Interviewer: How does a nanobody grip a surface where hydrophobic side chains lie among charges, many of them positive? That is the problem posed by the helices and strands of our target, a DUF1874 domain-containing protein from Bacillales.

The target sequence is: MKLALLNSLVMTGAGSYRAKELTLMEAKCLVRAYARVGDVESYIGHASTAIFLSSLLGIPVTVNRQRFRQHRNQPVVCFKLYDRVPEHKELHVQDLKTSAYAFFLLQKIE

The starting nanobody is: QVQLQESGGGLVQAGGSLRLSCAASGSISSTYLVGWYRQAPGKQRELVAVILRKFTDYADSVKGRFTISRDNAKNTVYLQMDSLRPEDTAVYYCNAHDVYGDLPEYWGQGTQVTVSS

Predicted starting complex, target first:
């Protein structure tokens, strides 16, 4: 099953979930491994976030505004940005401390 | 259910090498995210190396000196530690997480590495 990449920590359906915070090292390793074989699906809705994540994770992240619904046993990596970005400012990796964002592995247990 | 056992720790002089092993009692597939963490006395546990399939990453403090690898036939993940320094002294833990499953992550009991000057 393909790994889904989201820009929020969110349950997309009823059920029981487990979330584990990932270090950047873990998130990069996980996402790059799936991207190598074409098994990453982006659900990132904004181009600025997609560009930032492409740089941060070292893989191409596309814009996709389609609705996502997590299936049982589907791996989901959630990106959470705690700082707000002005509408016209391009977000670069060097502009943010690592404490300004987090990654989570979200699993649907039910 | 997976159980992890670390081995290969010990006492070594600075500049020396050690190879740590993390052997799994159950099958760990190439879809497990496996990491080596270390914890020195009085410090927080830190991730030093991670592997999924053939992809790896390292903490800056160990990059170029440590190498993580996996032998799927032996159900074992290794950490080759070269050019060891006294600041590498810590208990080293392996951690495995199945990113496909709804199973919890697994931790080993740890192995002590001591680097004398």
């Amino acid at each position: 099953m393909k790994l889904a990449l989201l820009n929020s920590l969110v349950m997309t359906g009823a059920g029981s979930y487990r979330a584990k915070e990932l270090t950047l090292m873990e998130a990069k390793c996980l996402v790059r491994a799936y991207a190598r074989v074409g098994d990453v699906e982006s659900y990132i809705g904004h181009a600025s976030t997609a560009i930032f994540l492409s740089s941060l994770l070292g893989i191409p992240v596309t814009v996709n505004r389609q609705r996502f619904r997590q299936h049982r046993n589907q791996p989901v990596v959630c990106f959470k940005l705690y700082d707000r970005v002005p509408e016209h400012k391009e977000l670069h990796v060097q502009d943010l401390k690592t404490s300004a964002y987090a990654f989570f592995l979200l699993q649907k247990i039910e | 259910q997976v159980q992890l056992q670390e081995s290969g720790g010990g006492l070594v002089q600075a500049g020396g090498s050690l190879r740590l092993s993390c052997a799994a009692s159950g099958s760990i597939s190439s879809t497990y995210l496996v990491g080596w963490y270390r914890q020195a006395p009085g410090k927080q546990r830190e991730l030093v190396a991670v592997i999924l399939r053939k992809f790896t990453d390292y903490a800056d403090s160990v990059k170029g000196r440590f190498t993580i690898s996996r032998d799927n036939a032996k159900n074992t993940v290794y950490l080759q530690m070269d050019s060891l320094r006294p600041e590498d002294t810590a208990v080293y833990y392996c951690n495995a997480h199945d990113v496909y499953g709804d199973l919890p992550e697994y931790w080993g009991q740890g192995t002590q590495v001591t680097v004398s000057s």

Designer: It has to cover the greasy patches while leaving polar groups with partners or access to water. All structures and outcomes here are computed predictions, untested by experiment. Numbering runs sequentially along each chain, without an antibody scheme.

Interviewer: The first trial is L103G, in the binder's CDR3 loop. What happens?

Designer: It comes out far behind the starting design in the prediction. L103 only grazes target R18, yet with glycine the nanobody has no reliable placement on the target. So slight a contact doesn't explain the loss.

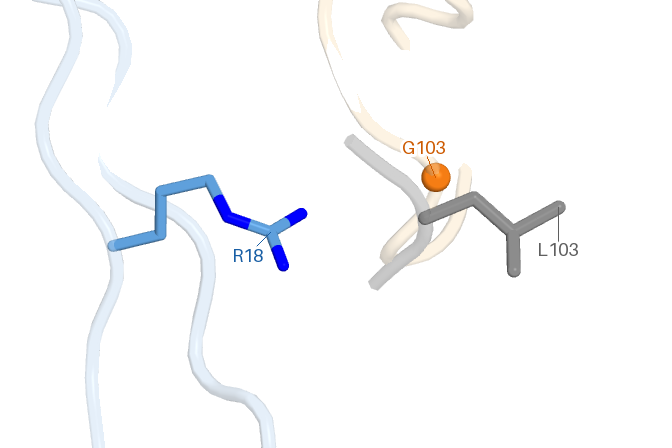
L103G beside target R18, with the old side chain in gray, the new one in orange and target residues in blue. Here and below, any dashes link polar atoms that lie close in one sampled model; some don't hold up in repeat predictions, and the text doesn't count them.

Interviewer: What about A59W, in CDR2?

Designer: That mutation is predicted to be strongly deleterious. A59 lies just within reach of target M25, and the tryptophan variant yields no trustworthy complex. The large ring may not fit there, but that is an inference.

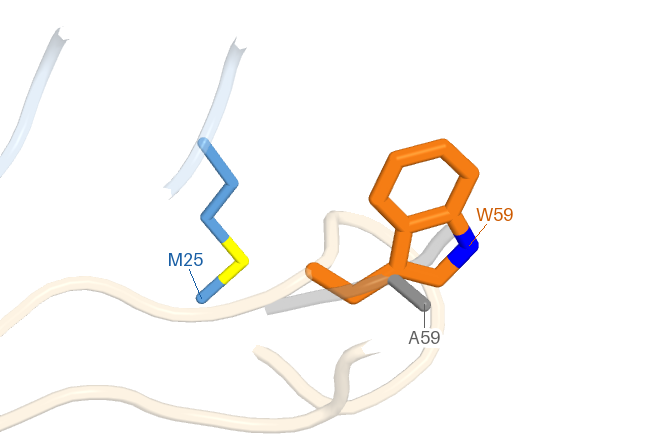
A59W beside target M25.

Interviewer: And D98N, in CDR3?

Designer: It comes out ahead in the prediction and becomes the running best. D98 makes a backbone hydrogen bond to target Q107, whereas N98 has no persistent contact. Elsewhere, binder H97 gains a hydrogen bond to target E26 and binder L103 settles against target R18, although binder K54 nears the like charge of target R36. Removing the negative charge may let the loop sit differently.

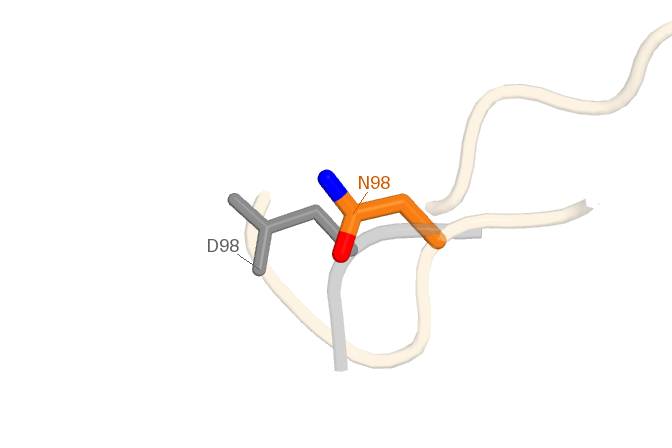
D98N, with no target residue near enough to draw.

Interviewer: How does Y100E fare together with L103G?

Designer: The pair is predicted to be beneficial, and both join N98 in the running best. Y100 by now rests on target N73, while E100 lies against target M1, Y34 and P75 and hydrogen-bonds to Y34, as the tyrosine does in the starting design. Position 103 trades packing on target R18, L105 and Q107 for a backbone hydrogen bond to R18.

Binder L52 and R53 also reach target Y34, and N98 gains a backbone bond to target Q107, while H97 loses its bond to target E26. Neither mutation can take sole credit, but the effect of L103G evidently depends on its neighbours.

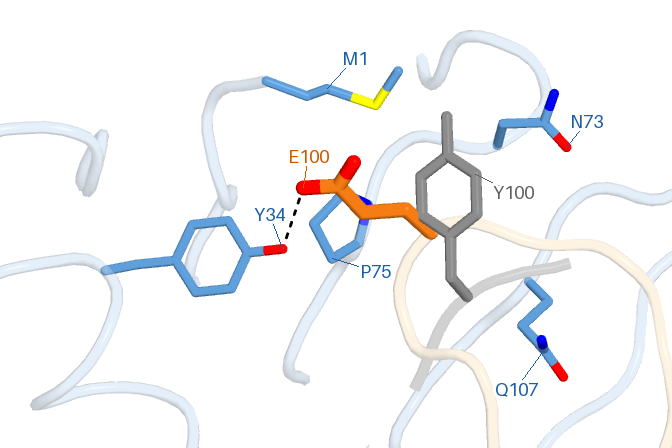
Y100E among target M1, Y34, N73, P75 and Q107.

Interviewer: What does S29D do in CDR1?

Designer: It is predicted to be neutral and isn't kept. Neither serine nor aspartate stays in contact with the target, so the added charge has no evident partner.

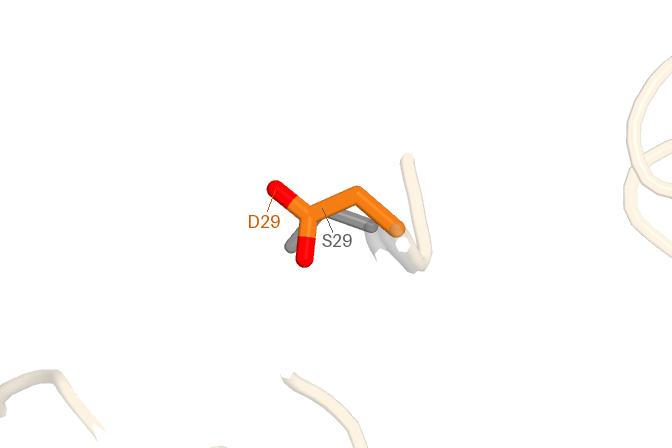
S29D, with no target residue close enough to show.

Interviewer: Suppose L52H is combined with G101E?

Designer: That design comes out behind the running best in the prediction. L52 covers target L30, A33 and Y34, and histidine keeps only the first two. E101 retains glycine's backbone bond to target Q107, but binder D102 and G103 lose theirs to target R18, even as D102 gains a salt bridge there. A polar ring on a hydrophobic patch could be responsible, as could a loop deprived of glycine's flexibility.

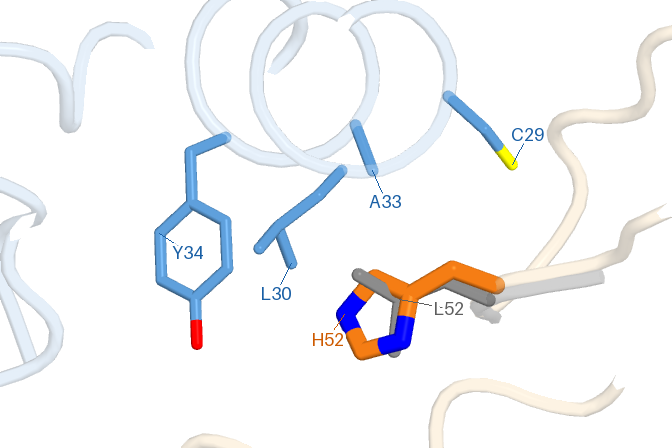
L52H against target C29, L30, A33 and Y34.

Interviewer: And I51L with G103A?

Designer: They come out level in the prediction, so the running best stands. Either residue at 51 merely brushes target C29. Alanine at 103 loses the backbone bond to target R18, while binder P104 gains packing against that arginine, which may compensate.

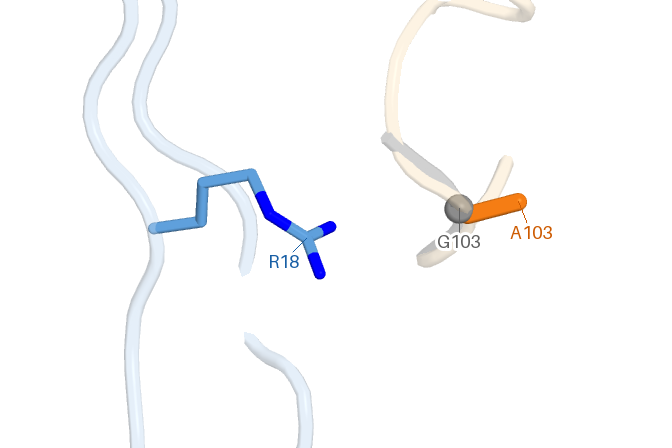
G103A beside target R18.

Interviewer: What follows from E100P?

Designer: It is predicted to be strongly deleterious. Glutamate's packing and its hydrogen bond to target Y34 give way to glancing contacts with target Y34, N73, P75 and Q107. Binder V99 also shifts from target L105 to P75. Proline probably lacks the reach and polar tip that suit this spot, and its ring restricts the backbone.

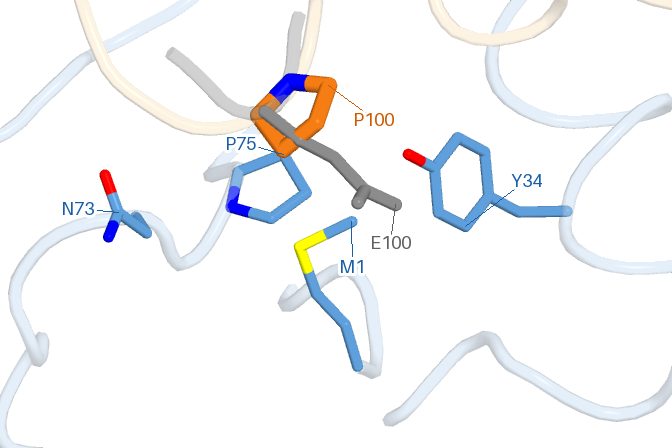
E100P among target M1, Y34, N73 and P75.

Interviewer: How about R53K and Y58H, both in CDR2?

Designer: Together they are predicted to be neutral, and neither is carried forward. Lysine leans on target Y34 as arginine does, and position 58 still only skims target M25. Binder D57 loses its salt bridge to target K28, perhaps offset by a new backbone bond from G103 to target Q107.

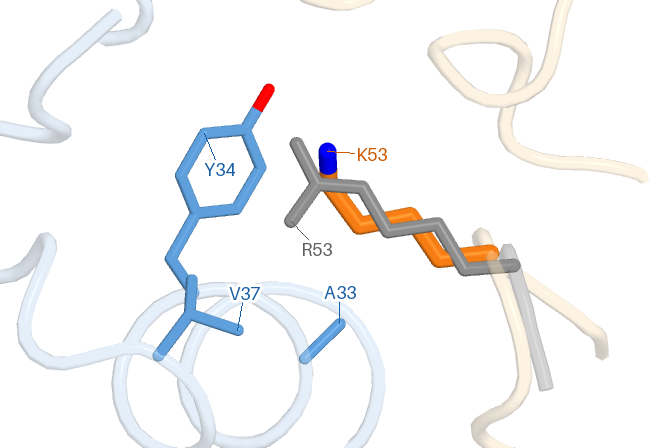
R53K near target A33, Y34 and V37.

Interviewer: Where does E100F land?

Designer: Far behind in the prediction. Phenylalanine still meets target Y34 and P75, but it loses M1 and cannot hydrogen-bond to Y34. Binder R53 and V99 also come off that tyrosine, and D102 loses its backbone bond to target R18. Hydrophobic bulk seems a poor substitute for a polar tip here.

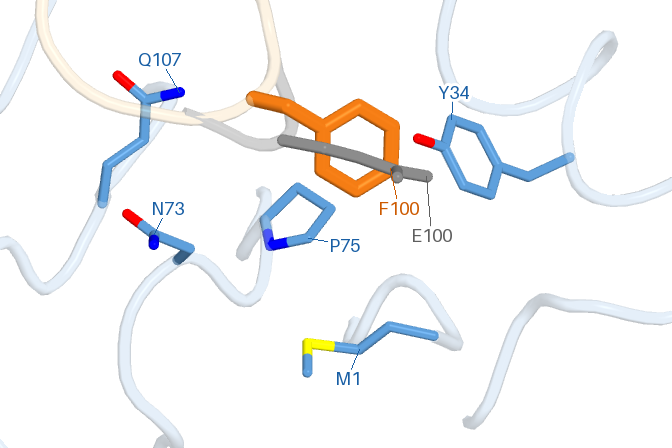
E100F among target M1, Y34, N73, P75 and Q107.

Interviewer: What of Y58T?

Designer: This mutation is predicted to be neutral, so tyrosine stays. Both side chains make only marginal contact with target M25, suggesting that the ring adds little to the interface.

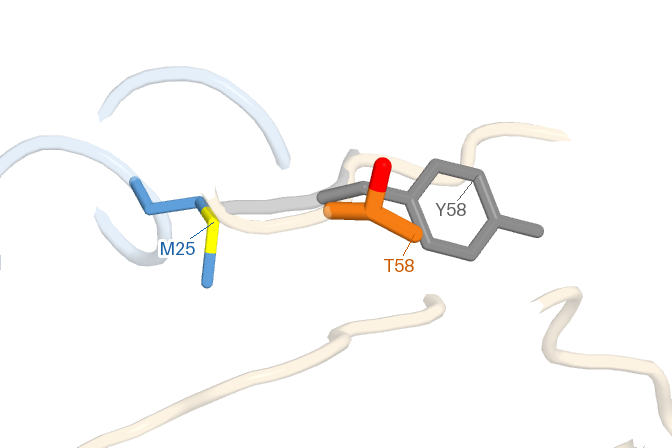
Y58T beside target M25.

Interviewer: Take V50L with P104L. What is the result?

Designer: The prediction puts them about even with the running best, which is unchanged. L50 adds target E26 to valine's contacts with M25 and C29, and L104 presses on target R18, which proline only grazes. Among other shifts, binder V99 gains a backbone bond to target Q107, but L33 leaves target E26 and D57 loses its salt bridge to target K28. The gains and losses may cancel.

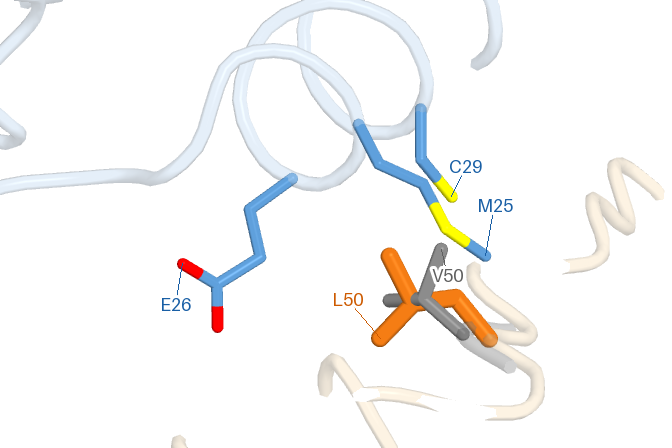
V50L against target M25, E26 and C29.

Interviewer: And S30D with H97V?

Designer: This pair comes out ahead in the prediction, and both enter the running best. Position 30 has no lasting target contact before or after. H97 lies against target K20 and Q107 and hydrogen-bonds to the latter, whereas valine sits on target K20 and L105. Binder G103 gains a backbone bond to target Q107, and P104 closes on target R18.

Valine plausibly suits the leucine and the hydrocarbon stem of the lysine. Still, the trial doesn't separate that from a longer-range effect of the new aspartate.

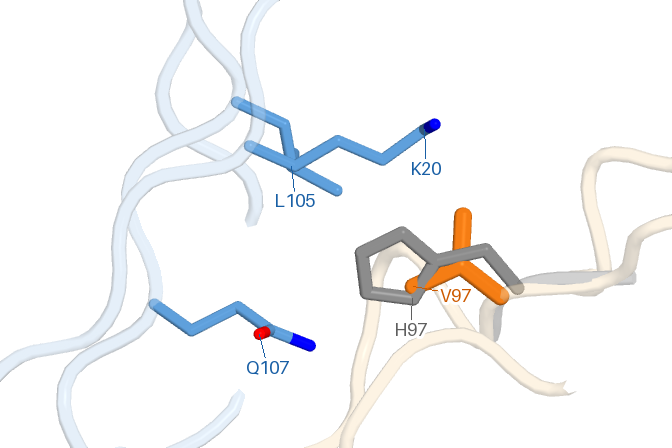
H97V near target K20, L105 and Q107.

Interviewer: What happens with I51T and P104L?

Designer: They are predicted to be neutral and are left out. Position 51 remains at the fringe of target C29, and leucine takes over proline's packing on target R18. Binder V99 gains a backbone bond to target Q107, while D102 loses its salt bridge to target R72 and G103 its bond to target R18.

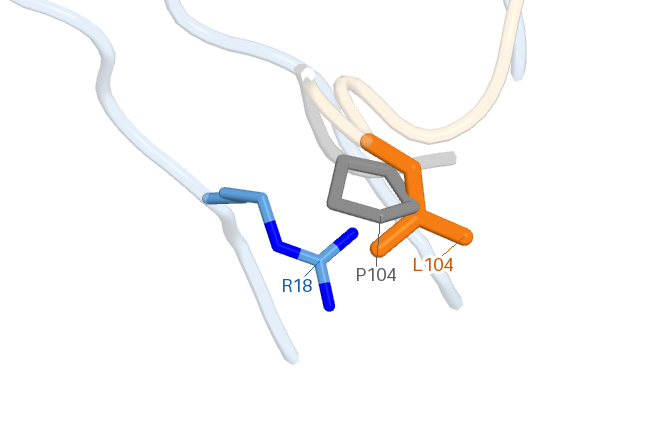
P104L beside target R18.

Interviewer: How do E100I and P104Q do?

Designer: The combination is predicted to be deleterious. Isoleucine keeps only target P75, giving up M1 and Y34 along with the hydrogen bond, and glutamine has little hold on target R18. The links from binder D102 to target R72 and from G103 to target R18 also go. Earlier trials make position 100 the likelier cause.

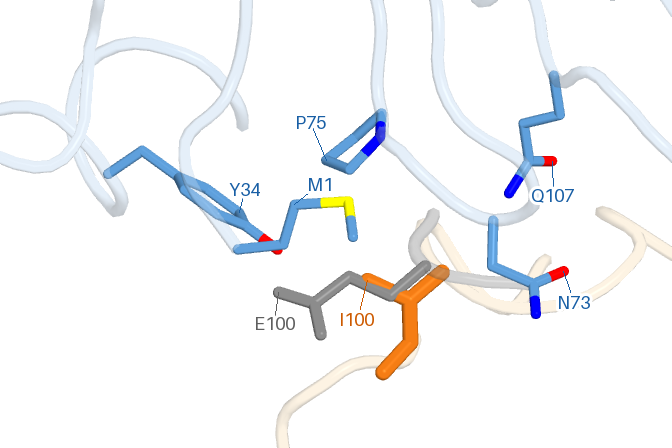
E100I among target M1, Y34, N73, P75 and Q107.

Interviewer: What about L52I with Y58V?

Designer: They come out neither ahead nor behind in the prediction and aren't kept. Isoleucine covers target C29 and L30 instead of L30, A33 and Y34, while position 58 stays at the edge of target M25. Binder D57 loses its bridge to target K28, and E100 its contact with target M1. The helical patch apparently accepts another aliphatic shape.

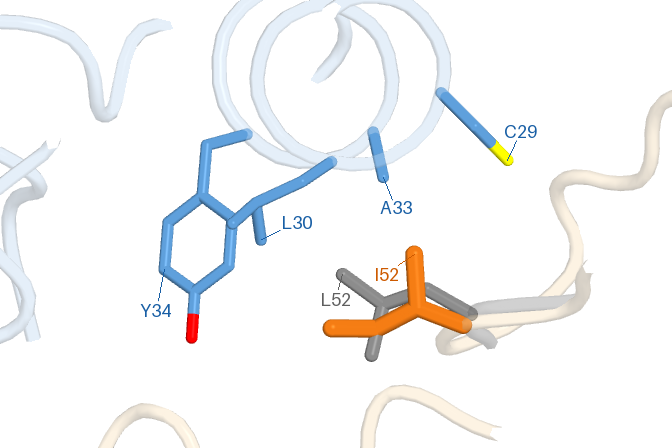
L52I against target C29, L30, A33 and Y34.

Interviewer: And P104Q alone?

Designer: It is predicted to be neutral, so proline stays. Packing on target R18 loosens, and binder D102 and G103 lose the same links as in the paired trial. Since those losses are tolerated here, E100I probably accounts for that pair's setback.

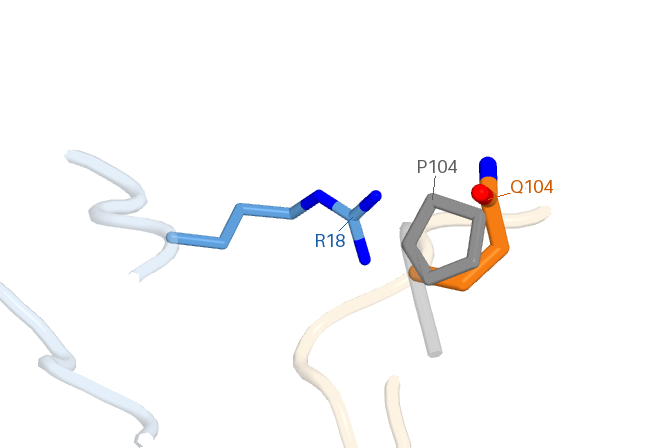
P104Q beside target R18.

Interviewer: What comes of T31S with E100L?

Designer: That variant comes out behind in the prediction. T31 has a faint contact with target Y34, which serine loses. Leucine at 100 holds only target P75, without glutamate's M1 and Y34 contacts, and binder P104 slips off target R18. This resembles the other nonpolar replacements at 100, though T31S may contribute.

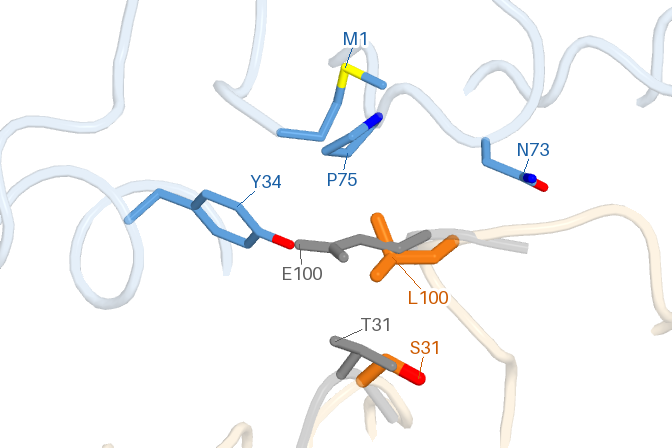
E100L and T31S, with target M1, Y34, N73 and P75.

Interviewer: Which design is best overall?

Designer: The one carrying S30D, H97V, D98N, Y100E and L103G, which comes out far ahead of the start in the prediction and has a confidently modelled interface.

Its sequence is: QVQLQESGGGLVQAGGSLRLSCAASGSISDTYLVGWYRQAPGKQRELVAVILRKFTDYADSVKGRFTISRDNAKNTVYLQMDSLRPEDTAVYYCNAVNVEGDGPEYWGQGTQVTVSS

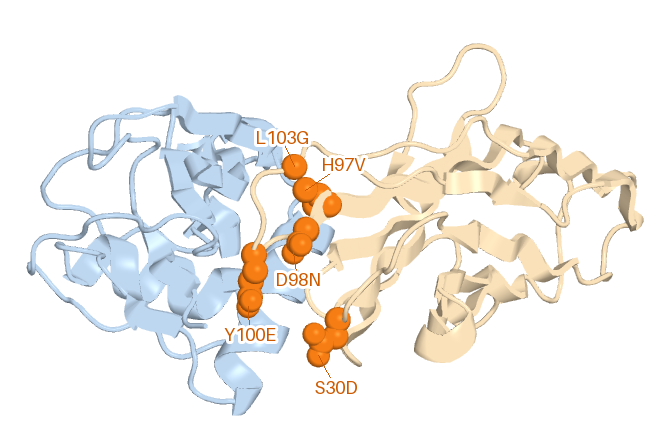
The whole final complex, with the target in pale blue, the binder in pale orange and side chains that differ from the start as orange spheres.

Interviewer: So what does this target want from a binder?

Designer: The predictions favor hydrophobic cover for the target's helical face, from M25 to Y34, supplied by binder L47, V50, L52 and F55. Polar partners border it, with binder Y37 bonding to target E26 and D57 pairing with target K28, though several neutral variants lack that bridge.

In CDR3, they favor aliphatic V97 and V99 against target L105, and a side chain at 100 that both packs and hydrogen-bonds to target Y34, as glutamate does. The backbones of binder N98, G101, D102 and G103 fasten the loop to target Q107 and R18, while acidic D102 and E105 meet target R72 and K20. Binder positions 29, 51, 58 and 104 tolerate the substitutions tried.

The predictions argue against proline or purely hydrophobic side chains at 100, tryptophan at 59, and L52H combined with G101E. They also favor judging glycine at 103 in context: it fares badly alone in the starting loop but well alongside N98 and E100.